A glutamate sits on a strand of TonB, offering its charged side chain amid leucines, lysines and a proline. That patch is our site today. The protein comes from Pantoea, and our sequence may cover just one domain of it.

Here is the target: MKYILTALLIALSVDVQAQNKIMYPDRAEKLRFGGEVELLYDVTPEGNVSNIRILKVNPNYLFDREVKRQMSDWTFPAKNPKKDVPLKIVFQPN

And here is the nanobody we start from: DVQLVESGGGLVQPGGSLRLSCAASESIVGTHFMAWYRQGPGEQRELVAVIFSSGTTSYADSVKGRFTISRDNAKNMVYLLMSNLRPEDTAVYYCNRGSGGPWGQGTQVTVSS

Folding the sequences together gives this model.
């Protein structure tokens, strides 16, 4: 995997498609705002993300909405549904 | 790759307790989320509990208040304390870090009178 210019998922695994990334929001990165989000999500039989449940966000309210928005674009192979997939995303400023 | 080995399963009466252990081959327990899954006869594998590197935990509704996930980072161990066990908790229990596989052998828990 080549370097990505944004915050990479610490738990990025071989099961995640190359385009299934969380990008550091430009304004937060320029302002050096960091944070973390911990969540669970499901994968539908159609290969889409559903039922995102935020378990922790720090700082409160900063990254959780953006993470959900980006995850709505994720895709997975069809006919391989999953339930309660854990994920931690860390935004670490330069 | 990291290997995860489950142990501590067995036969127990309803209402009993068991402590499952998960040994990691590398020092990852404190830096990654770790989870327990289970698979009953004829069922799909389901998440039972997760512990994130932050210490945040989450539990399946069916086990809340009865099961506790914990870890010992120095020993690279993750535990599942199961209390007030019920026949429907009968399953093979697996430890995993959420990658989906490959899965290890698991440890059998059987709750029967």
């Amino acid at each position: 995997m080549k370097y990505i210019l944004t915050a990479l998922l610490i738990a990025l695994s071989v099961d995640v498609q190359a385009q299934n990334k969380i990008m550091y929001p430009d304004r937060a990165e320029k302002l050096r705002f960091g944070g973390e989000v911990e969540l669970l999500y499901d994968v539908t039989p159609e290969g889409n993300v559903s039922n995102i449940r935020i378990l922790k966000v720090n700082p409160n309210y900063l990254f959780d909405r953006e993470v959900k928005r980006q995850m709505s674009d994720w895709t997975f192979p069809a006919k391989n549904p999953k339930k309660d997939v854990p994920l931690k995303i860390v935004f670490q400023p330069n | 790759d990291v290997q995860l080995v489950e142990s501590g399963g067995g036969l127990v009466q309803p209402g009993g307790s068991l402590r499952l252990s998960c040994a990691a081959s590398e020092s990852i327990v404190g830096t990654h989320f770790m989870a327990w899954y289970r698979q009953g006869p004829g069922e799909q594998r389901e998440l039972v509990a997760v512990i994130f590197s932050s210490g945040t935990t989450s539990y399946a509704d069916s086990v809340k208040g009865r099961f506790t996930i914990s870890r010992d980072n120095a020993k690279n161990m993750v535990y599942l304390l199961m209390s007030n066990l019920r026949p429907e908790d009968t399953a093979v229990y697996y430890c995993n870090r959420g990658s989906g596989g490959p899965w290890g052998q698991g440890t059998q828990v059987t709750v029967s009178s």

Every structure and every change in binding you will hear about is computed, with nothing measured at the bench. Residues are numbered straight along each chain, without an antibody scheme.

Our glutamate is the target's E38, and it takes hydrogen bonds from the binder's S54 and T56 in CDR2. In the same loop, F52 lies against the target's E38, L55, P86 and K88, while S53 hydrogen-bonds to K88. Each mutant is built on the reference, meaning the best design so far, and compared with it.

Our model suggests that the first swap, V50T, hinders recognition of the target. V50, in CDR2, rests against the target's P86, and with threonine there is no reliable bound structure. The two side chains have nearly the same shape, so the likely trouble is a hydroxyl facing a nonpolar proline ring.

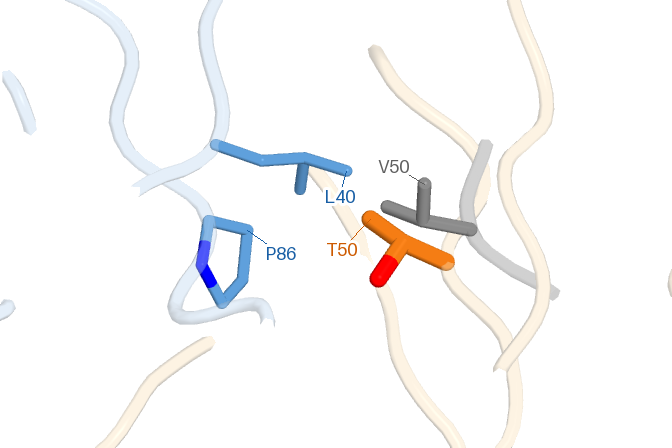
V50T near the target's L40 and P86, with the old side chain in gray, the new one in orange and target residues in blue. The close-ups each come from a single predicted structure, whose polar contacts are dashed; the discussion ignores those that don't recur across predictions.

Relative to the reference, T56S/S58L makes the predicted interaction weaker. The binder's T56 bonds to E38 and its S58 touches the target's L55, but the mutant cannot be placed with confidence. Serine keeps a hydroxyl and leucine looks a natural partner for L55, yet the pair loses, and we cannot say which swap is responsible.

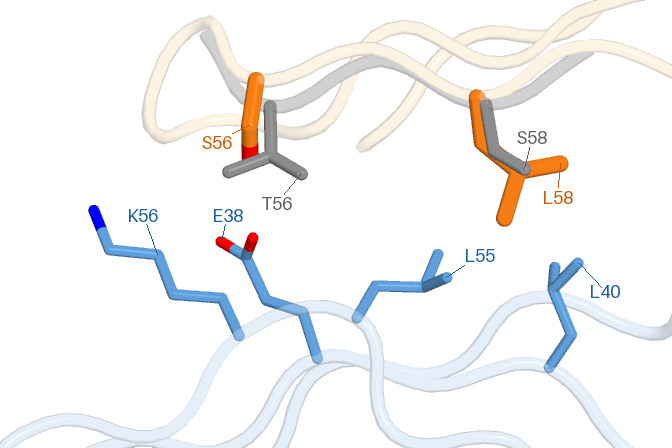
T56S/S58L laid onto the reference pose, near the target's E38, L55 and K56.

As for S54E, the binder is expected to bind worse. S54 bonds to E38 and leans on the target's K56, whereas the glutamate's contacts are uncertain. It might have paired with that lysine, but it presumably also sets a negative charge beside E38 in place of a hydrogen-bond donor.

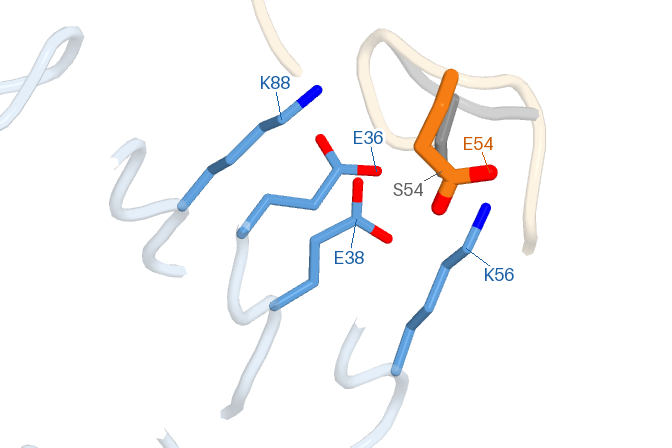
S54E laid onto the reference pose, near the target's E38 and K56.

The model suggests that F52Y hinders recognition. The phenylalanine lies at the heart of the site, between the target's L55 and P86, and tyrosine yields no dependable pose. Perhaps the fit is too close for even an added hydroxyl.

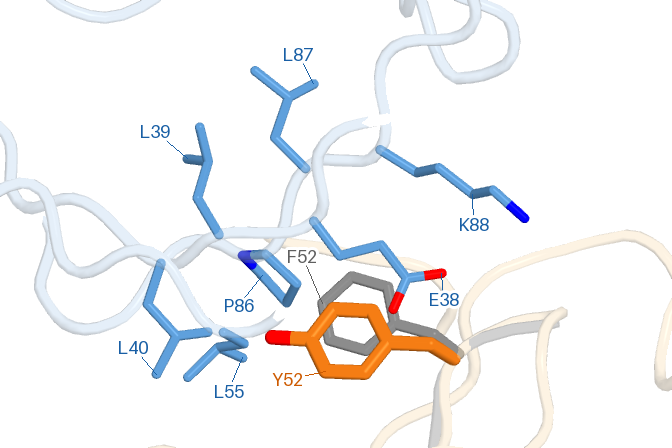
F52Y laid onto the reference pose, near the target's E38, L55, P86 and K88.

Against the reference, T56I/S99D makes the modelled interaction stronger. Position 56 gives up its bond to E38 and settles against the target's L55 and K56. In CDR3, S99 has no lasting contact, while D99 just grazes the target's A11 and L12. Elsewhere, the binder's H32 picks up K88 and its S58 lets go of L55. We cannot divide the credit from this mutant alone, and both swaps go into the new reference.

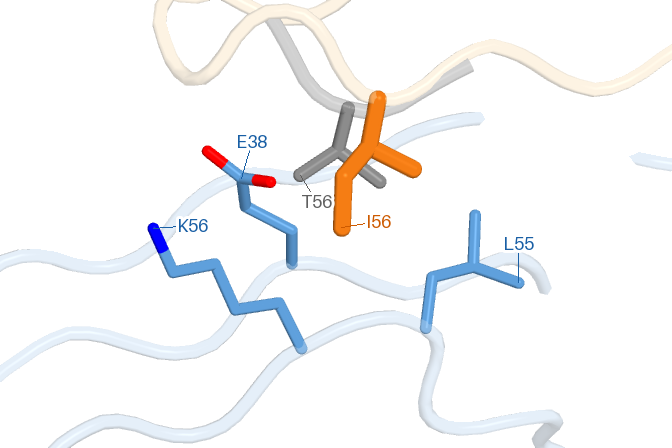
T56I beside the target's E38, L55 and K56.

With F52Y/G100I, the binder is predicted to bind far worse. F52 holds the center of the site, G100 in CDR3 has no persistent partner, and the mutant has no trustworthy pose. Tyrosine has already lost on its own, so the isoleucine's share is unclear.

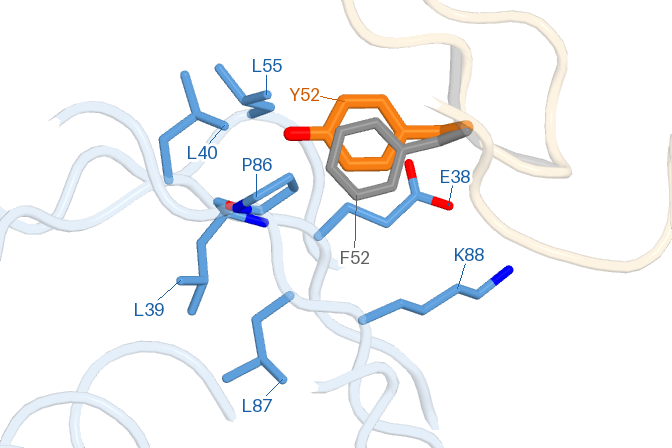
F52Y laid onto the reference pose, near the target's L55, P86 and K88.

Our model suggests that G100S greatly hinders recognition. The glycine has no steady contact to lose, yet the serine leaves the complex ill defined. Contacts do not explain this, though glycine can adopt backbone angles that other residues find costly, and the loop may need them.

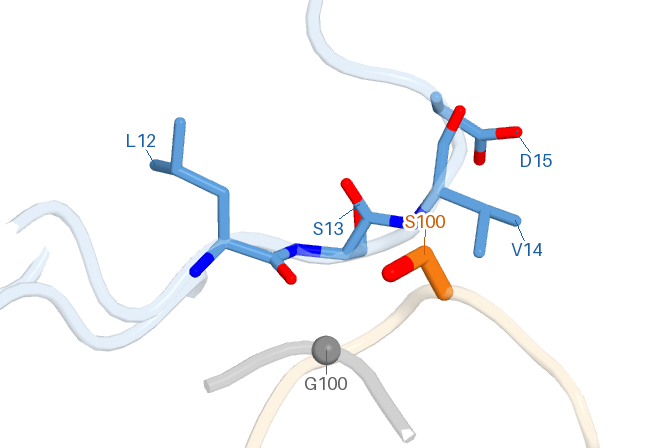
G100S laid onto the reference pose, near the target's L12 through D15.

Relative to the reference, V50M/F52N makes the computed interaction much weaker. Both original side chains touch the target's P86, and no convincing arrangement emerges without them. A longer chain at 50 and a small polar one at 52 could each spoil that nonpolar fit.

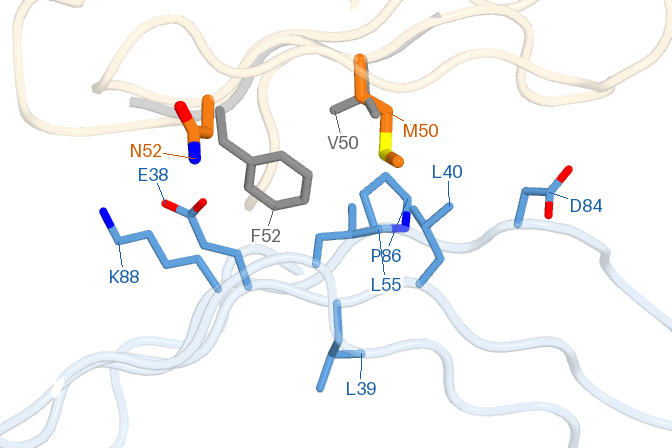
V50M/F52N laid onto the reference pose, near the target's L40, L55 and P86.

As for S53Y/S54T, the expected binding is far worse. The serines bond to the target's K88 and E38, respectively, and we cannot tell where their replacements sit. Both newcomers still carry hydroxyls, so added bulk at either position may be the problem.

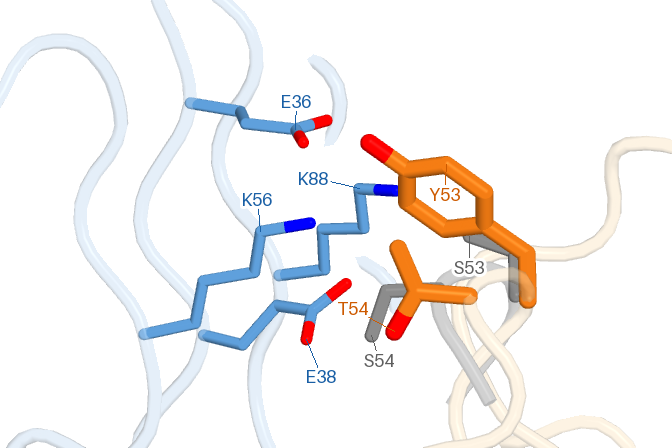
S53Y/S54T laid onto the reference pose, near the target's E38, K56 and K88.

The model suggests that G100H severely hinders recognition. Again we replace a residue with no regular partner, and again the pose becomes uncertain. A small side chain and a large one have now each lost here, which fits a need for glycine itself.

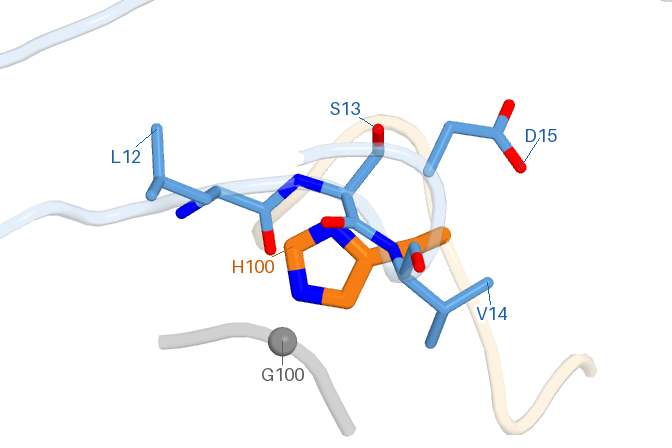
G100H laid onto the reference pose, near the target's L12 through D15.

Compared with the reference, F33W makes the predicted interaction much weaker. F33, in CDR1, lies against the target's P86, and the tryptophan mutant finds no clear seat. Aromatic rings often stack well on proline, but the larger double ring may not fit here.

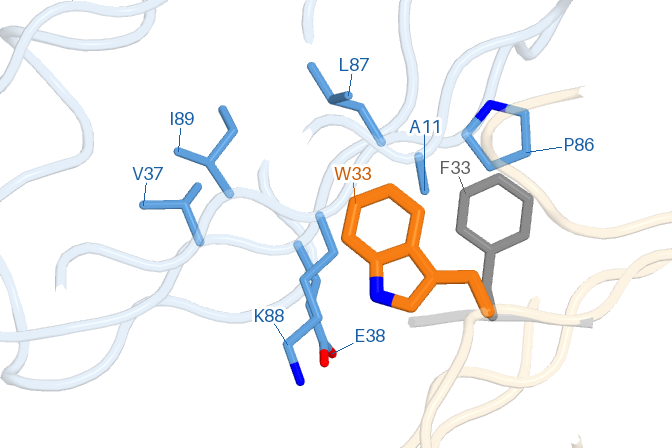
F33W laid onto the reference pose, near the target's P86, L87 and K88.

With F52H/S53W, the binder is expected to bind far worse. We trade the central phenyl ring for a more polar one, and the serine that bonds to K88 for a very bulky residue. The resulting pose is unreliable, and either swap could be to blame.

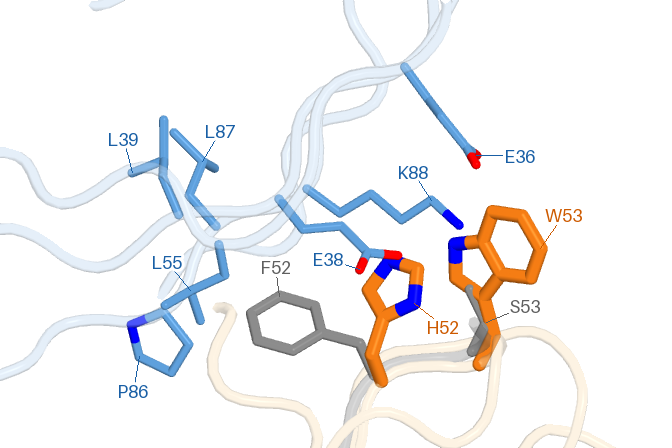
F52H/S53W laid onto the reference pose, near the target's E38, L55, P86 and K88.

Our model suggests that I56T greatly enhances recognition. Isoleucine sits against the target's L55 and K56, whereas threonine restores the hydrogen bond to E38, and the binder's S58 returns to L55. That bond seems worth more than the nonpolar contact. This mutant becomes the reference, and it differs from the start only by S99D, so the earlier gain evidently comes from the aspartate.

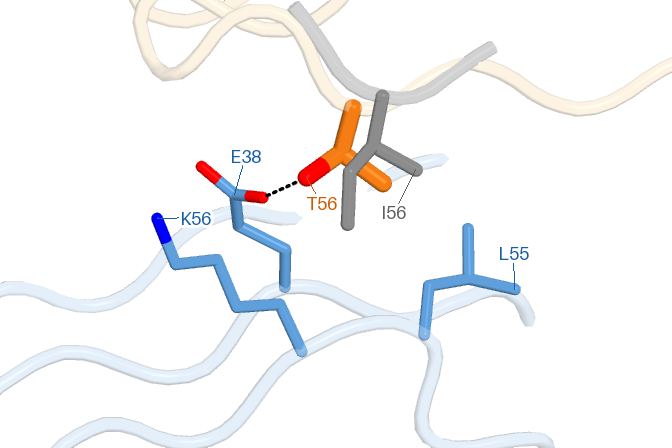
I56T beside the target's E38, L55 and K56.

Relative to this new reference, S58T/D99Q makes the modelled interaction much weaker. S58 touches the target's L55, D99 now has no steady partner, and the mutant's contacts cannot be trusted. Losing the helpful aspartate is a plausible cause, though crowding at 58 may contribute.

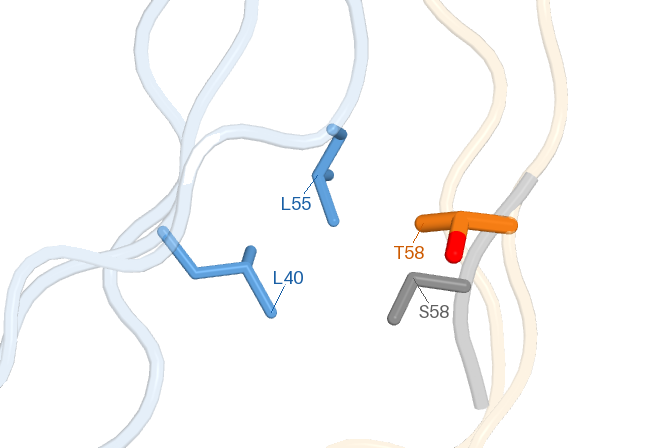
S58T beside the target's L40 and L55.

As for T31V, the binder is predicted to bind better. Neither threonine nor valine at this CDR1 position keeps any contact with the target, so the interface offers no explanation. Replacing a hydroxyl with a methyl might subtly alter the loop. We carry V31 forward in the reference.

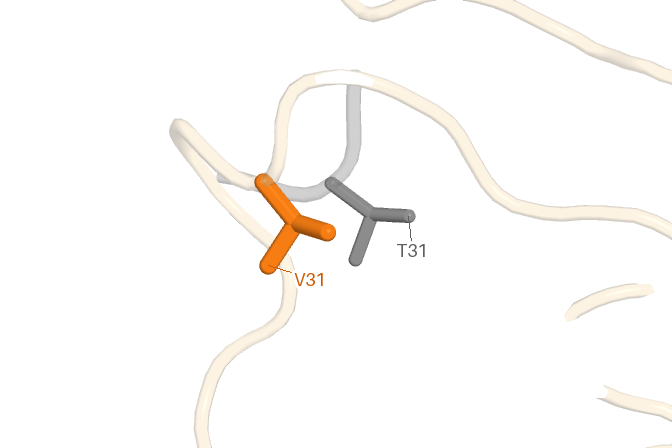
T31V, with no target residue close enough to be drawn.

The model suggests that H32D/F52L badly hinders recognition. The binder's H32 and F52 both lie against the target's K88, and the mutant has no well-defined pose. Aspartate might seem attractive beside a lysine, but we also lose the central ring, and cannot separate the two effects.

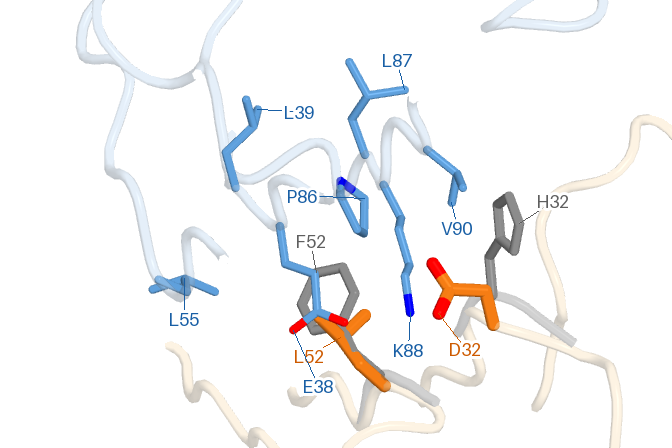
H32D/F52L laid onto the reference pose, near the target's L55, P86 and K88.

Against the reference, T56R makes the computed interaction much weaker. Threonine bonds to E38, while arginine's placement is uncertain. A salt bridge is tempting on paper, but arginine may be too long for it, and the target's positive K56 is close by.

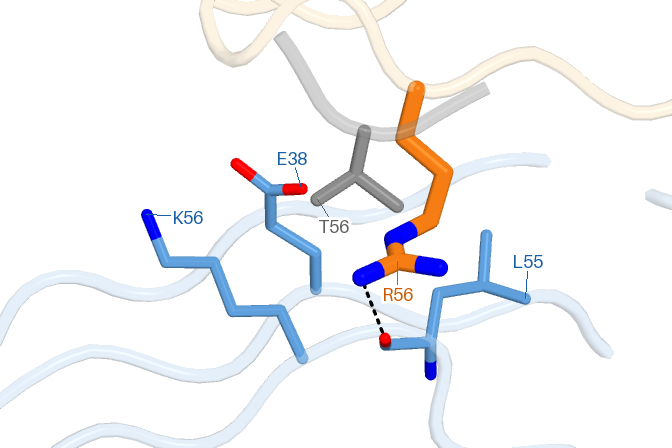
T56R beside the target's E38, L55 and K56.

With F52I, the expected binding is far worse. The ring's contacts around the target's L55 and P86 give way to a complex we cannot pin down. Isoleucine is just as nonpolar, so together with tyrosine this points to a need for phenylalanine's particular shape.

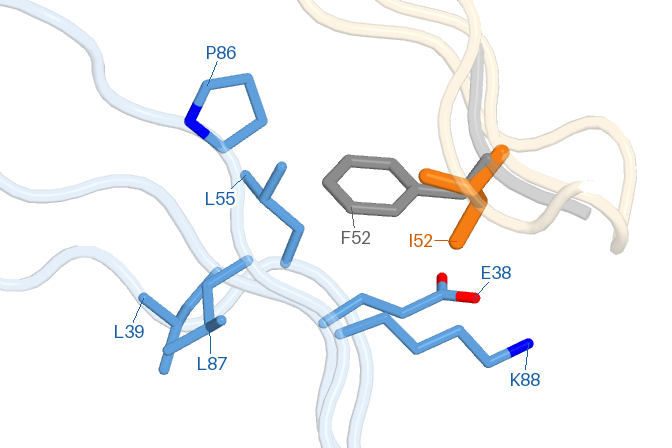
F52I laid onto the reference pose, near the target's E38, L55, P86 and K88.

Our model suggests that S54Y greatly hinders recognition. Serine bonds to E38 and leans on K56, whereas tyrosine only brushes the target's E36, K56 and K88. The binder's F52 also loses P86, so the bulky ring probably nudges the loop out of place.

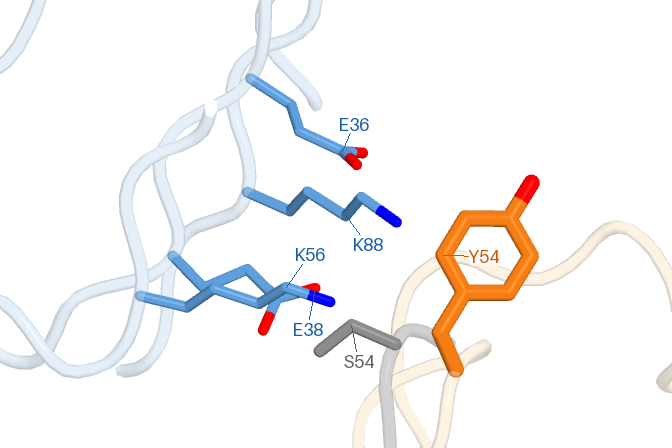
S54Y beside the target's E36, E38, K56 and K88.

That leaves T31V/S99D as our best design, with a confidently modelled interface and predicted binding far better than at the start.

Here is its sequence: DVQLVESGGGLVQPGGSLRLSCAASESIVGVHFMAWYRQGPGEQRELVAVIFSSGTTSYADSVKGRFTISRDNAKNMVYLLMSNLRPEDTAVYYCNRGDGGPWGQGTQVTVSS

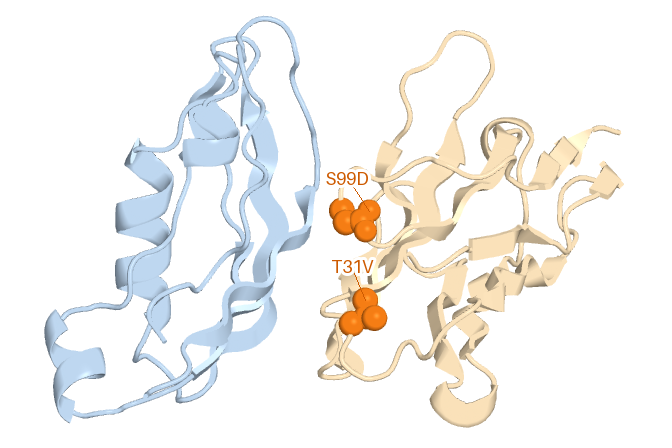
The final complex, with the target in pale blue, the binder in pale orange and the side chains changed by T31V/S99D as orange spheres.

So what does this target want? The predictions favor phenylalanine at binder position 52, spanning the target's E38, L55, P86 and K88, with the nonpolar F33 and V50 also against P86. They favor small hydroxyl side chains at the polar edge, S54 and T56 for E38 and S53 for K88, although position 53 is only ever changed alongside another. The binder's H32 adds contact with K88, and its framework L47 with D84. Outside the steady contacts, they favor V31, D99 and G100, for reasons the interface does not reveal.

What they disfavor is long or charged side chains facing E38, giving up the hydroxyl at 56, a hydroxyl at 50, a larger ring at 33, and every replacement tried for F52 or G100. The favored design keeps CDR2 as it is and finds its predicted gains in the other two loops.